# Minibinder mutants against a nuclear transport factor 2 family protein

The target is a nuclear transport factor 2 family protein.

Target sequence: MTAARADEAHDVEQPGLSLQDRLEIAELPARFCHYSDYAAYHRFADLFTEDVVTVLVGIGEYVGLQAQIQHARDTEKWTGAQAWHVVANLWIAPTEDGAAVHYYMLGMLRMGADAGGTVNTSGRFVDHVVRTPSGWRIRRREFTLDRPVVPPDMA

Starting binder sequence: DEEKKKKLKQTLEQQYKLAKKGYDENKDNLSDEKKLQLLNLMQDAIMWMSAKGLLDPDFDFTDENPEKIKYEINESALDMVKKVLQ

Here is the predicted structure of the unmutated complex.
């Protein structure tokens, strides 16, 4: 064994992302918005791994693909399709096993038949995405609301 | 603790229903800011219940009848809605 083995082992190169990879990854949050907004929840299997976890920072988490679908259905039941979502300021950072996708998401709401859209909430997202045989998928999502969310206080 | 989870679920269901009742009864006379505050209270309750595994699959998002609240009303949830309606 030569001394070159020790010095060369210090710098493990991270996998690069091709331009095609970056385009596919960037579509995941946008497709999530469209599938949610148009109630195409069966298409979430194209976006998430089966074992995906969504963390609502400071609140809790949803575990598994079916939980993501159920949360979207619950939200749609409340708003009655008078809500939609906008992804903004997206950028992609390579990671050891895929990428971290950072973006803002605006929750839009129409508050009357003749009203335009109003931002009802906004948040910061980080989607941790991985390669799978079927394409890029979200394996973990971290969501931070931009307004205070006070835990329900029993006292 | 199982008792704390039950109380949390009841509090969040009450928060949702009280906020929805406040919204539905007052929306024609509320500012957009106050309407958004009530809608946010409803959304927050849904997010908390969903993230804690406390949201019943058949929860009726349209029923705001307080007579169907079978448990002691949480005063904090009621106060949150009253502050918006003031």
């Amino acid at each position: 064994m030569t001394a070159a083995r020790a010095d060369e082992a210090h710098d493990v190169e991270q996998p690069g992302l091709s331009l095609q990879d970056r385009l596919e990854i960037a579509e995941l949050p946008a497709r999530f918005c469209h599938y949610s907004d148009y109630a195409a929840y069966h298409r979430f299997a194209d976006l998430f791994t089966e074992d995906v976890v969504t963390v609502l920072v400071g609140i809790g988490e949803y575990v598994g693909l079916q939980a993501q679908i159920q949360h979207a259905r619950d939200t749609e039941k409340w708003t009655g399709a008078q809500a939609w979502h906008v992804v903004a300021n997206l950028w992609i950072a390579p990671t050891e096993d895929g990428a971290a996708v950072h973006y803002y998401m605006l929750g839009m709401l129409r508050m009357g038949a003749d009203a335009g859209g109003t931002v009802n909430t906004s948040g910061r997202f980080v989607d941790h995405v991985v390669r799978t045989p079927s394409g890029w998928r979200i394996r973990r999502r971290e969501f931070t609301l931009d307004r205070p969310v006070v835990p329900p206080d029993m006292a | 603790d199982e008792e704390k989870k039950k109380k949390l679920k009841q509090t969040l269901e009450q928060q949702y229903k009280l906020a929805k009742k406040g919204y539905d009864e007052n929306k024609d006379n509320l500012s957009d800011e106050k309407k958004l505050q009530l809608l946010n209270l409803m959304q927050d309750a849904i997010m908390w219940m969903s993230a804690k595994g406390l949201l019943d699959p058949d929860f009726d998002f349209t029923d705001e009848n307080p007579e169907k609240i079978k448990y002691e009303i949480n005063e904090s949830a009621l106060d949150m809605v009253k502050k918006v309606l003031q």

All structures and binding outcomes here are computed predictions, and none comes from experiment.

## K4E

K4, in the binder's first helix, has no steady contact with the target. With K4E present, the predicted hold on the target stays about the same. E4 makes no steady contact either, which probably explains why the charge reversal is tolerated. The starting design remains the baseline.

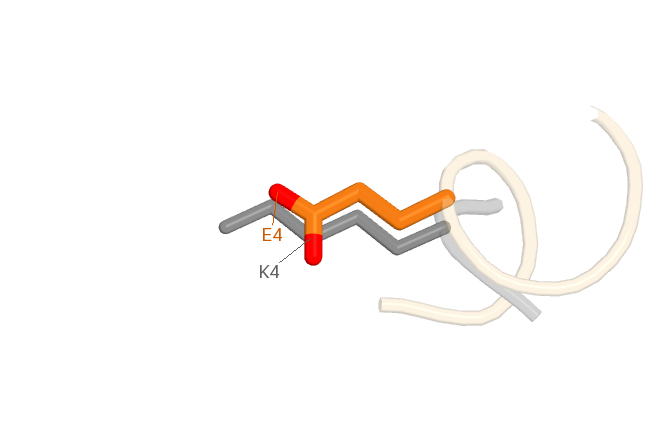
Close-up of K4E, with the old side chain gray, the new one orange, and no target residue (otherwise blue) near enough to draw. In every panel, a dashed line is a polar contact in that particular model; the text counts only contacts that most of the models share.

## T11A

T11, in the binder's first helix, rests against target P152. When T11A is applied, predicted binding strengthens, and this mutant becomes the baseline. A11 still meets the proline, while binder N74 and S76 gain hydrogen bonds to the backbone of target D153. The smaller side chain may let this target loop settle closer.

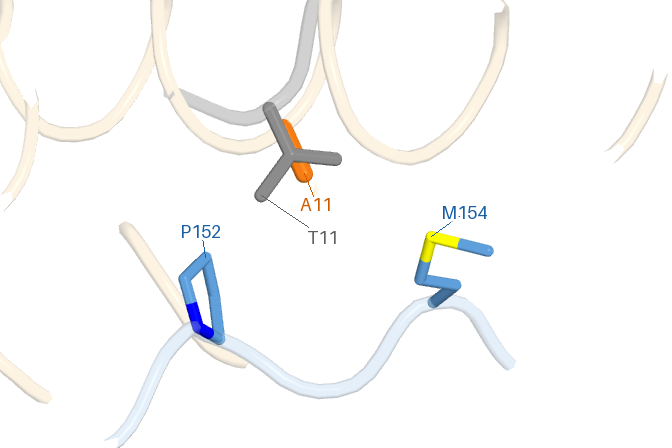
T11A with target P152 and M154.

## A11L

The methyl group of binder A11 touches target P152. Against the baseline, A11L is predicted to give a poorer binder, so alanine stays. L11 contacts target M154 instead, and binder N74 loses its bond to target D153. Alanine outranks both threonine and leucine, suggesting that space here is tight.

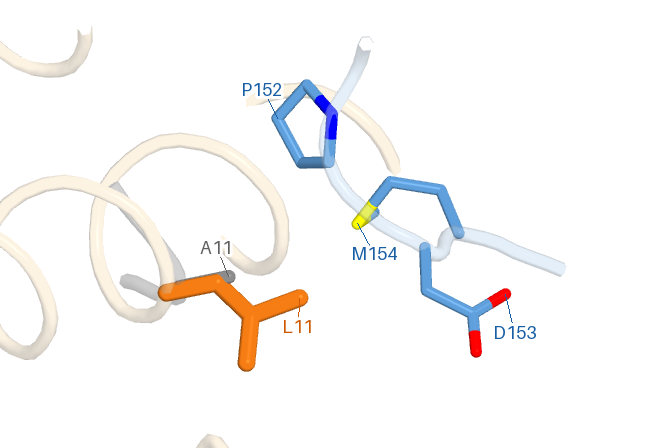
A11L with target P152, D153 and M154.

## M42Q

M42, in the binder's second helix, lies against target W78. With M42Q in place, the binder is predicted to outperform the baseline, and the mutation is kept. Q42 preserves the packing and adds a hydrogen bond to the tryptophan, while binder N40 gains one to the backbone of target N120. Glutamine probably suits the site because it offers a polar tip with roughly methionine's reach.

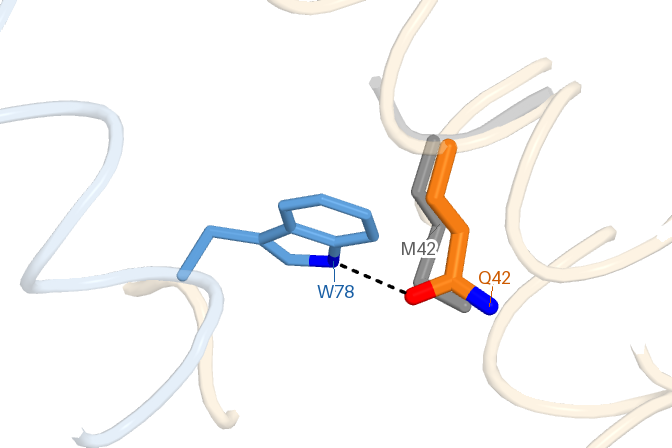
M42Q with target W78.

## Q43L + F61W

Binder Q43, in the second helix, touches target W78 and hydrogen-bonds to target N120, while binder loop residue F61 lies across target D74, K77 and W78. If Q43L + F61W is made, predicted binding goes down, and neither mutation is kept. L43 loses the hydrogen bond, and W61 no longer meets target W78. Either loss could matter, and this mutant cannot separate them.

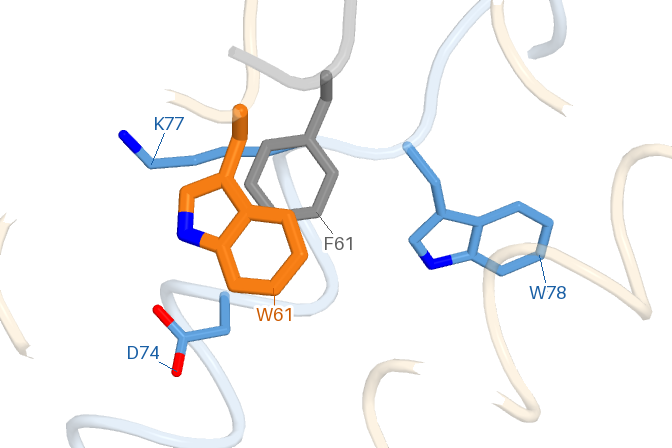
F61W with target D74, K77 and W78.

## S50Y

Binder S50, late in the second helix, touches target Y62 and hydrogen-bonds to target H71. With S50Y present, the binder's grip is expected to stay much the same, and the baseline stands. Y50 reaches target Q70, H71 and D74, hydrogen-bonding to D74 and the Q70 backbone. These gains may be offset by binder N40 losing its bonds to target N120.

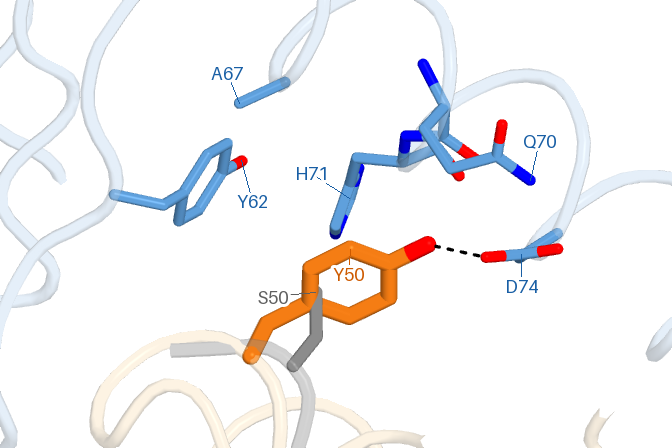
S50Y with target Y62, A67, Q70, H71 and D74.

## S50T

This mutation adds a methyl group to binder S50, the serine beside target Y62 and H71. When S50T is applied, modelled binding strengthens, and the mutant becomes the baseline. T50 sits against both rings without serine's hydrogen bond, and binder Q43 gains a hydrogen bond to target T121. A compact, branched side chain may fit well enough to outweigh the lost bond.

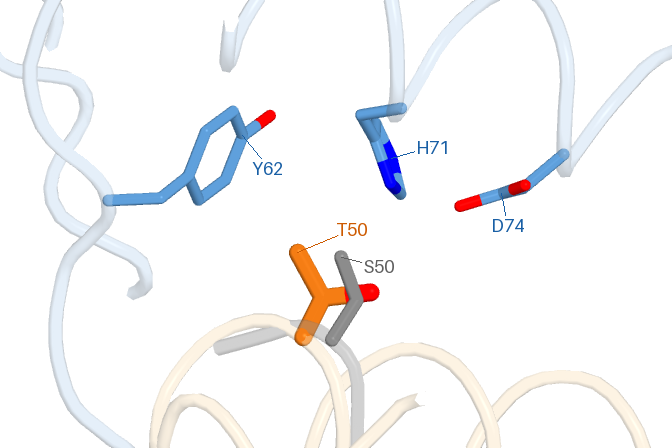
S50T with target Y62, H71 and D74.

## K17Y + P57E

Binder K17, in the first helix, has no steady target contact, and binder loop residue P57 only grazes target Q70 and K77. Against the baseline, K17Y + P57E is predicted to give a better binder, and both mutations carry forward. Neither new side chain adds a contact, although binder L12 now meets target P152 and binder A51 meets target E61. The local contacts do not explain the gain, and neither mutation can be credited alone.

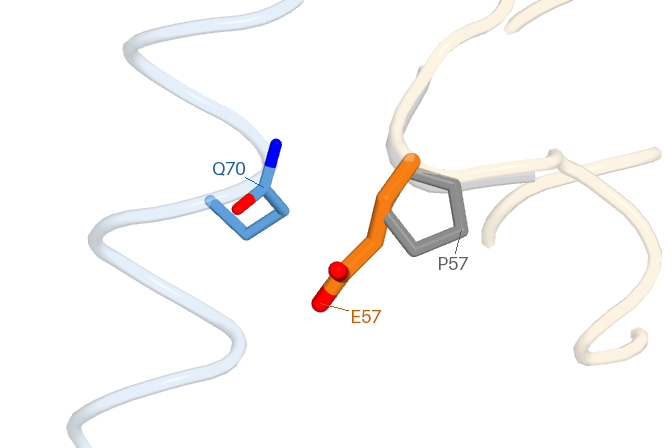
P57E with target Q70.

## T50L

Binder T50 nestles against target Y62 and H71. With T50L in place, the binder is predicted to underperform the baseline, so threonine stays. L50 touches the same rings, but neighbouring binder A51 loses contact with target E61. Leucine may fit less well, adding bulk without the hydrogen bonds that tyrosine makes.

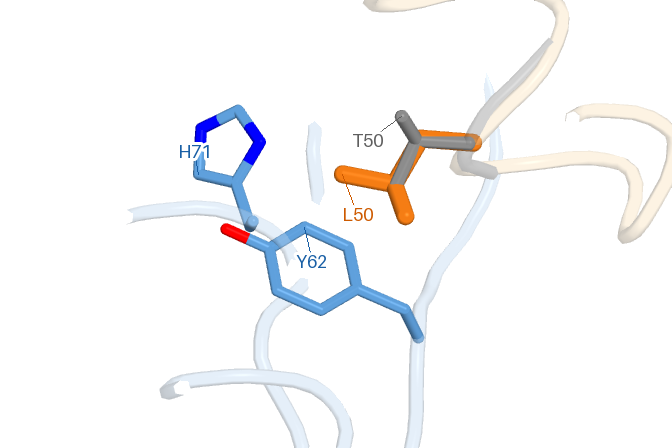
T50L with target Y62 and H71.

## E57V

Binder E57 lightly brushes target Q70 and K77. If E57V is made, predicted binding stays about level, and glutamate is retained. V57 is just as peripheral, and a new backbone hydrogen bond between binder A51 and target E61 brings no clear benefit. The negative charge therefore seems unnecessary for the gain from K17Y + P57E.

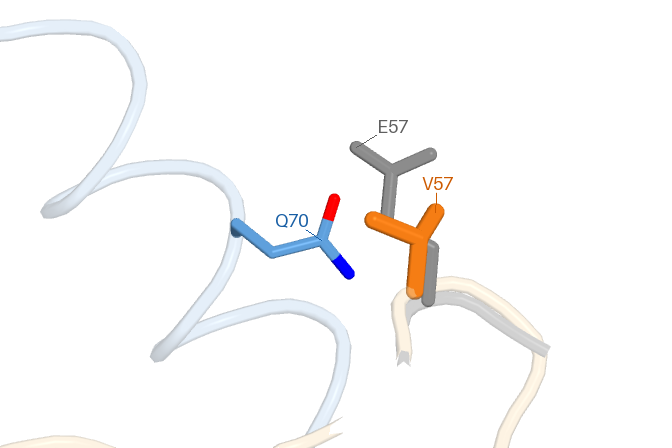
E57V with target Q70.

## F61T

The ring of binder F61 covers D74, K77 and W78 on a target helix. With F61T present, the binder's hold is predicted to loosen greatly, and the mutation is dropped. T61 reaches only target W78, and binder Q42 and Q43 lose their hydrogen bonds to target W78 and T121, respectively. The ring likely both buries this patch and steadies the nearby polar contacts.

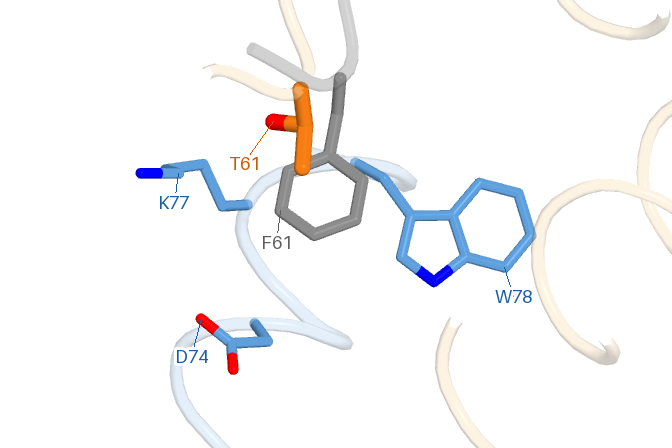
F61T with target D74, K77 and W78.

## Q15I

Q15, in the binder's first helix, makes only glancing contact with target P152. When Q15I is applied, binding is expected to weaken, so glutamine stays. I15 meets target M154, while binder K7 loses that methionine and binder A11 loses target P152. The branched side chain may push the target loop out of its favored position.

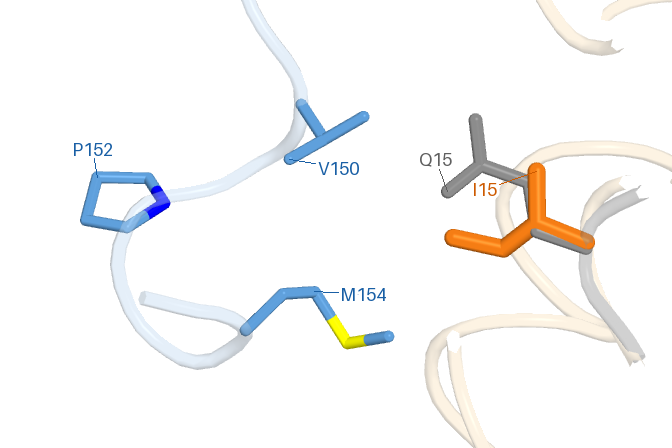
Q15I with target V150, P152 and M154.

## K7Y + D44V

Binder K7, in the first helix, touches target M154, while binder D44, in the second, forms a salt bridge with target R147 and contacts target V149. Against the baseline, K7Y + D44V is predicted to give a poorer binder, and the pair is dropped. Y7 hydrogen-bonds to target D153, and V44 lies against target P148 and V149. The salt bridge is gone, however, and binder A11 and L12 lose target P152. These losses plausibly outweigh the gains, though each mutation's share is unknown.

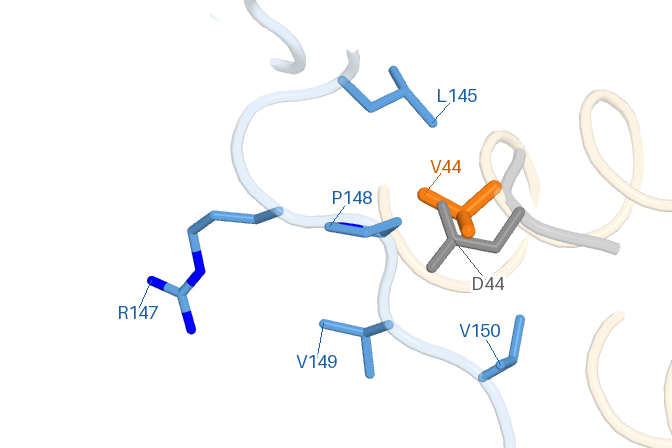
D44V with target R147, P148 and V149 among the residues drawn.

## N40D

N40, in the binder's second helix, lies alongside target R147. With N40D in place, the binder roughly matches the baseline in predicted binding, and asparagine is retained. D40 forms a salt bridge with the arginine, but binder Q43 loses its hydrogen bond to target N120. The two changes may cancel, especially as binder D44 already pairs with that arginine in the baseline.

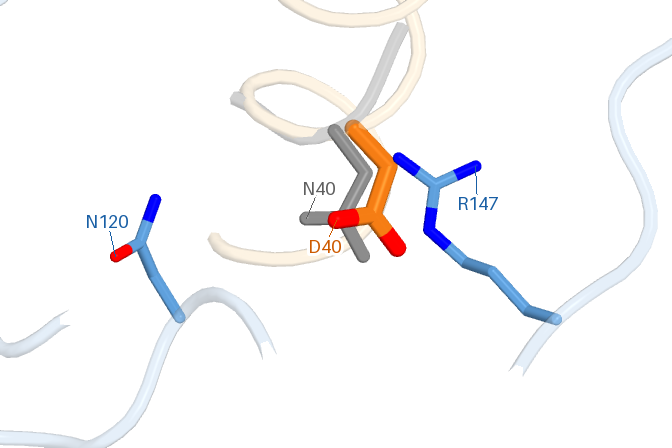
N40D with target N120 and R147.

## W48Y

Binder W48, in the second helix, sits among target I59, V149 and P151 and hydrogen-bonds to the V149 backbone. If W48Y is made, computed binding is essentially unchanged, and tryptophan stays. Y48 keeps the same packing partners without the hydrogen bond, suggesting that aromatic coverage matters more than that bond.

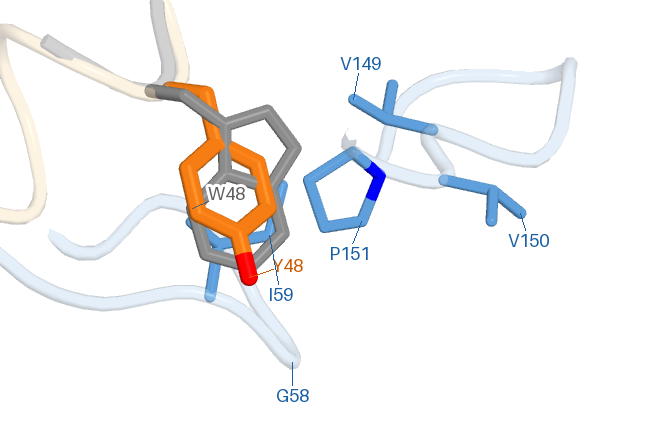
W48Y with target I59, V149 and P151 among the residues drawn.

## Q43H

Binder Q43 touches target W78 and hydrogen-bonds to N120 and T121 on a target strand. With Q43H present, the predicted hold stays about the same, and the baseline stands. H43 preserves these interactions, so polar bonding seems to matter more here than the exact side chain.

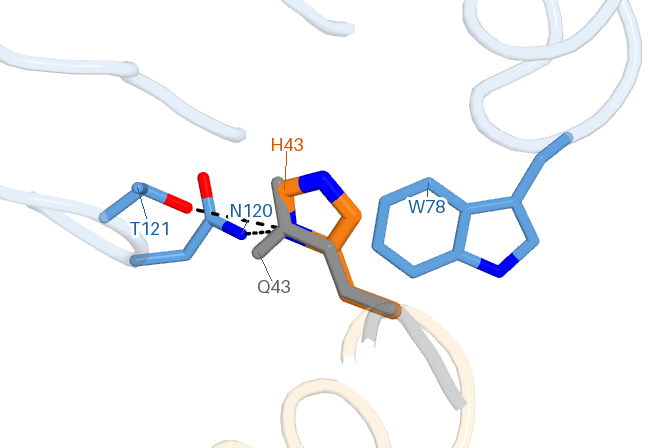
Q43H with target W78, N120 and T121.

## T11A + K17Y + M42Q + S50T + P57E

The best design carries these mutations and is predicted to bind far better than the start, with a confidently modelled interface.

Final binder sequence: DEEKKKKLKQALEQQYYLAKKGYDENKDNLSDEKKLQLLNLQQDAIMWMTAKGLLDEDFDFTDENPEKIKYEINESALDMVKKVLQ

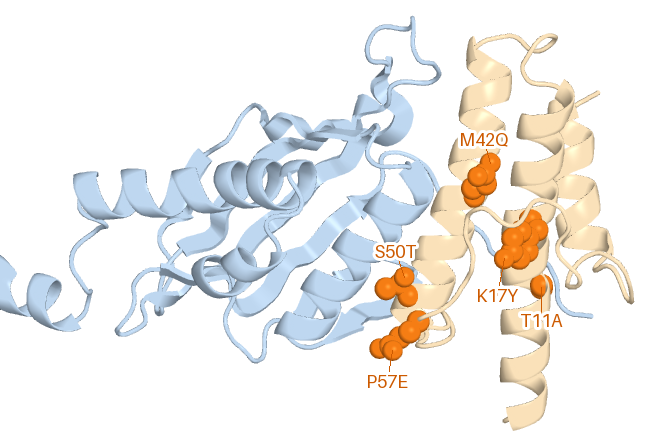
The final complex, with the target pale blue, the binder pale orange, and side chains that differ from the start as orange spheres.

## What the predictions favor

The binder's second helix carries most of the interface. The predictions favor surrounding target W78 with binder Y16, L39, I46 and F61, plus a hydrogen-bonding glutamine at 42. Along that helix, they favor glutamine or histidine at 43 for target N120 and T121, tryptophan or tyrosine at 48 for target I59, V149 and P151, and threonine at 50 for target Y62 and H71. An acid at binder position 44, facing target R147, appears worth keeping, while a second at 40 adds no clear benefit.

On the binder's first helix, alanine at 11 and glutamine at 15 suit the target loop from P152 to M154. K17Y + P57E is favored as a pair, although valine serves about as well at 57.

The predictions argue most strongly against replacing the binder's F61 ring with a small side chain such as threonine. They also disfavor leucine at 11 or 50 and isoleucine at 15. Nonpolar replacements at 43 and 44 look unfavorable too, though each is tested only alongside another mutation.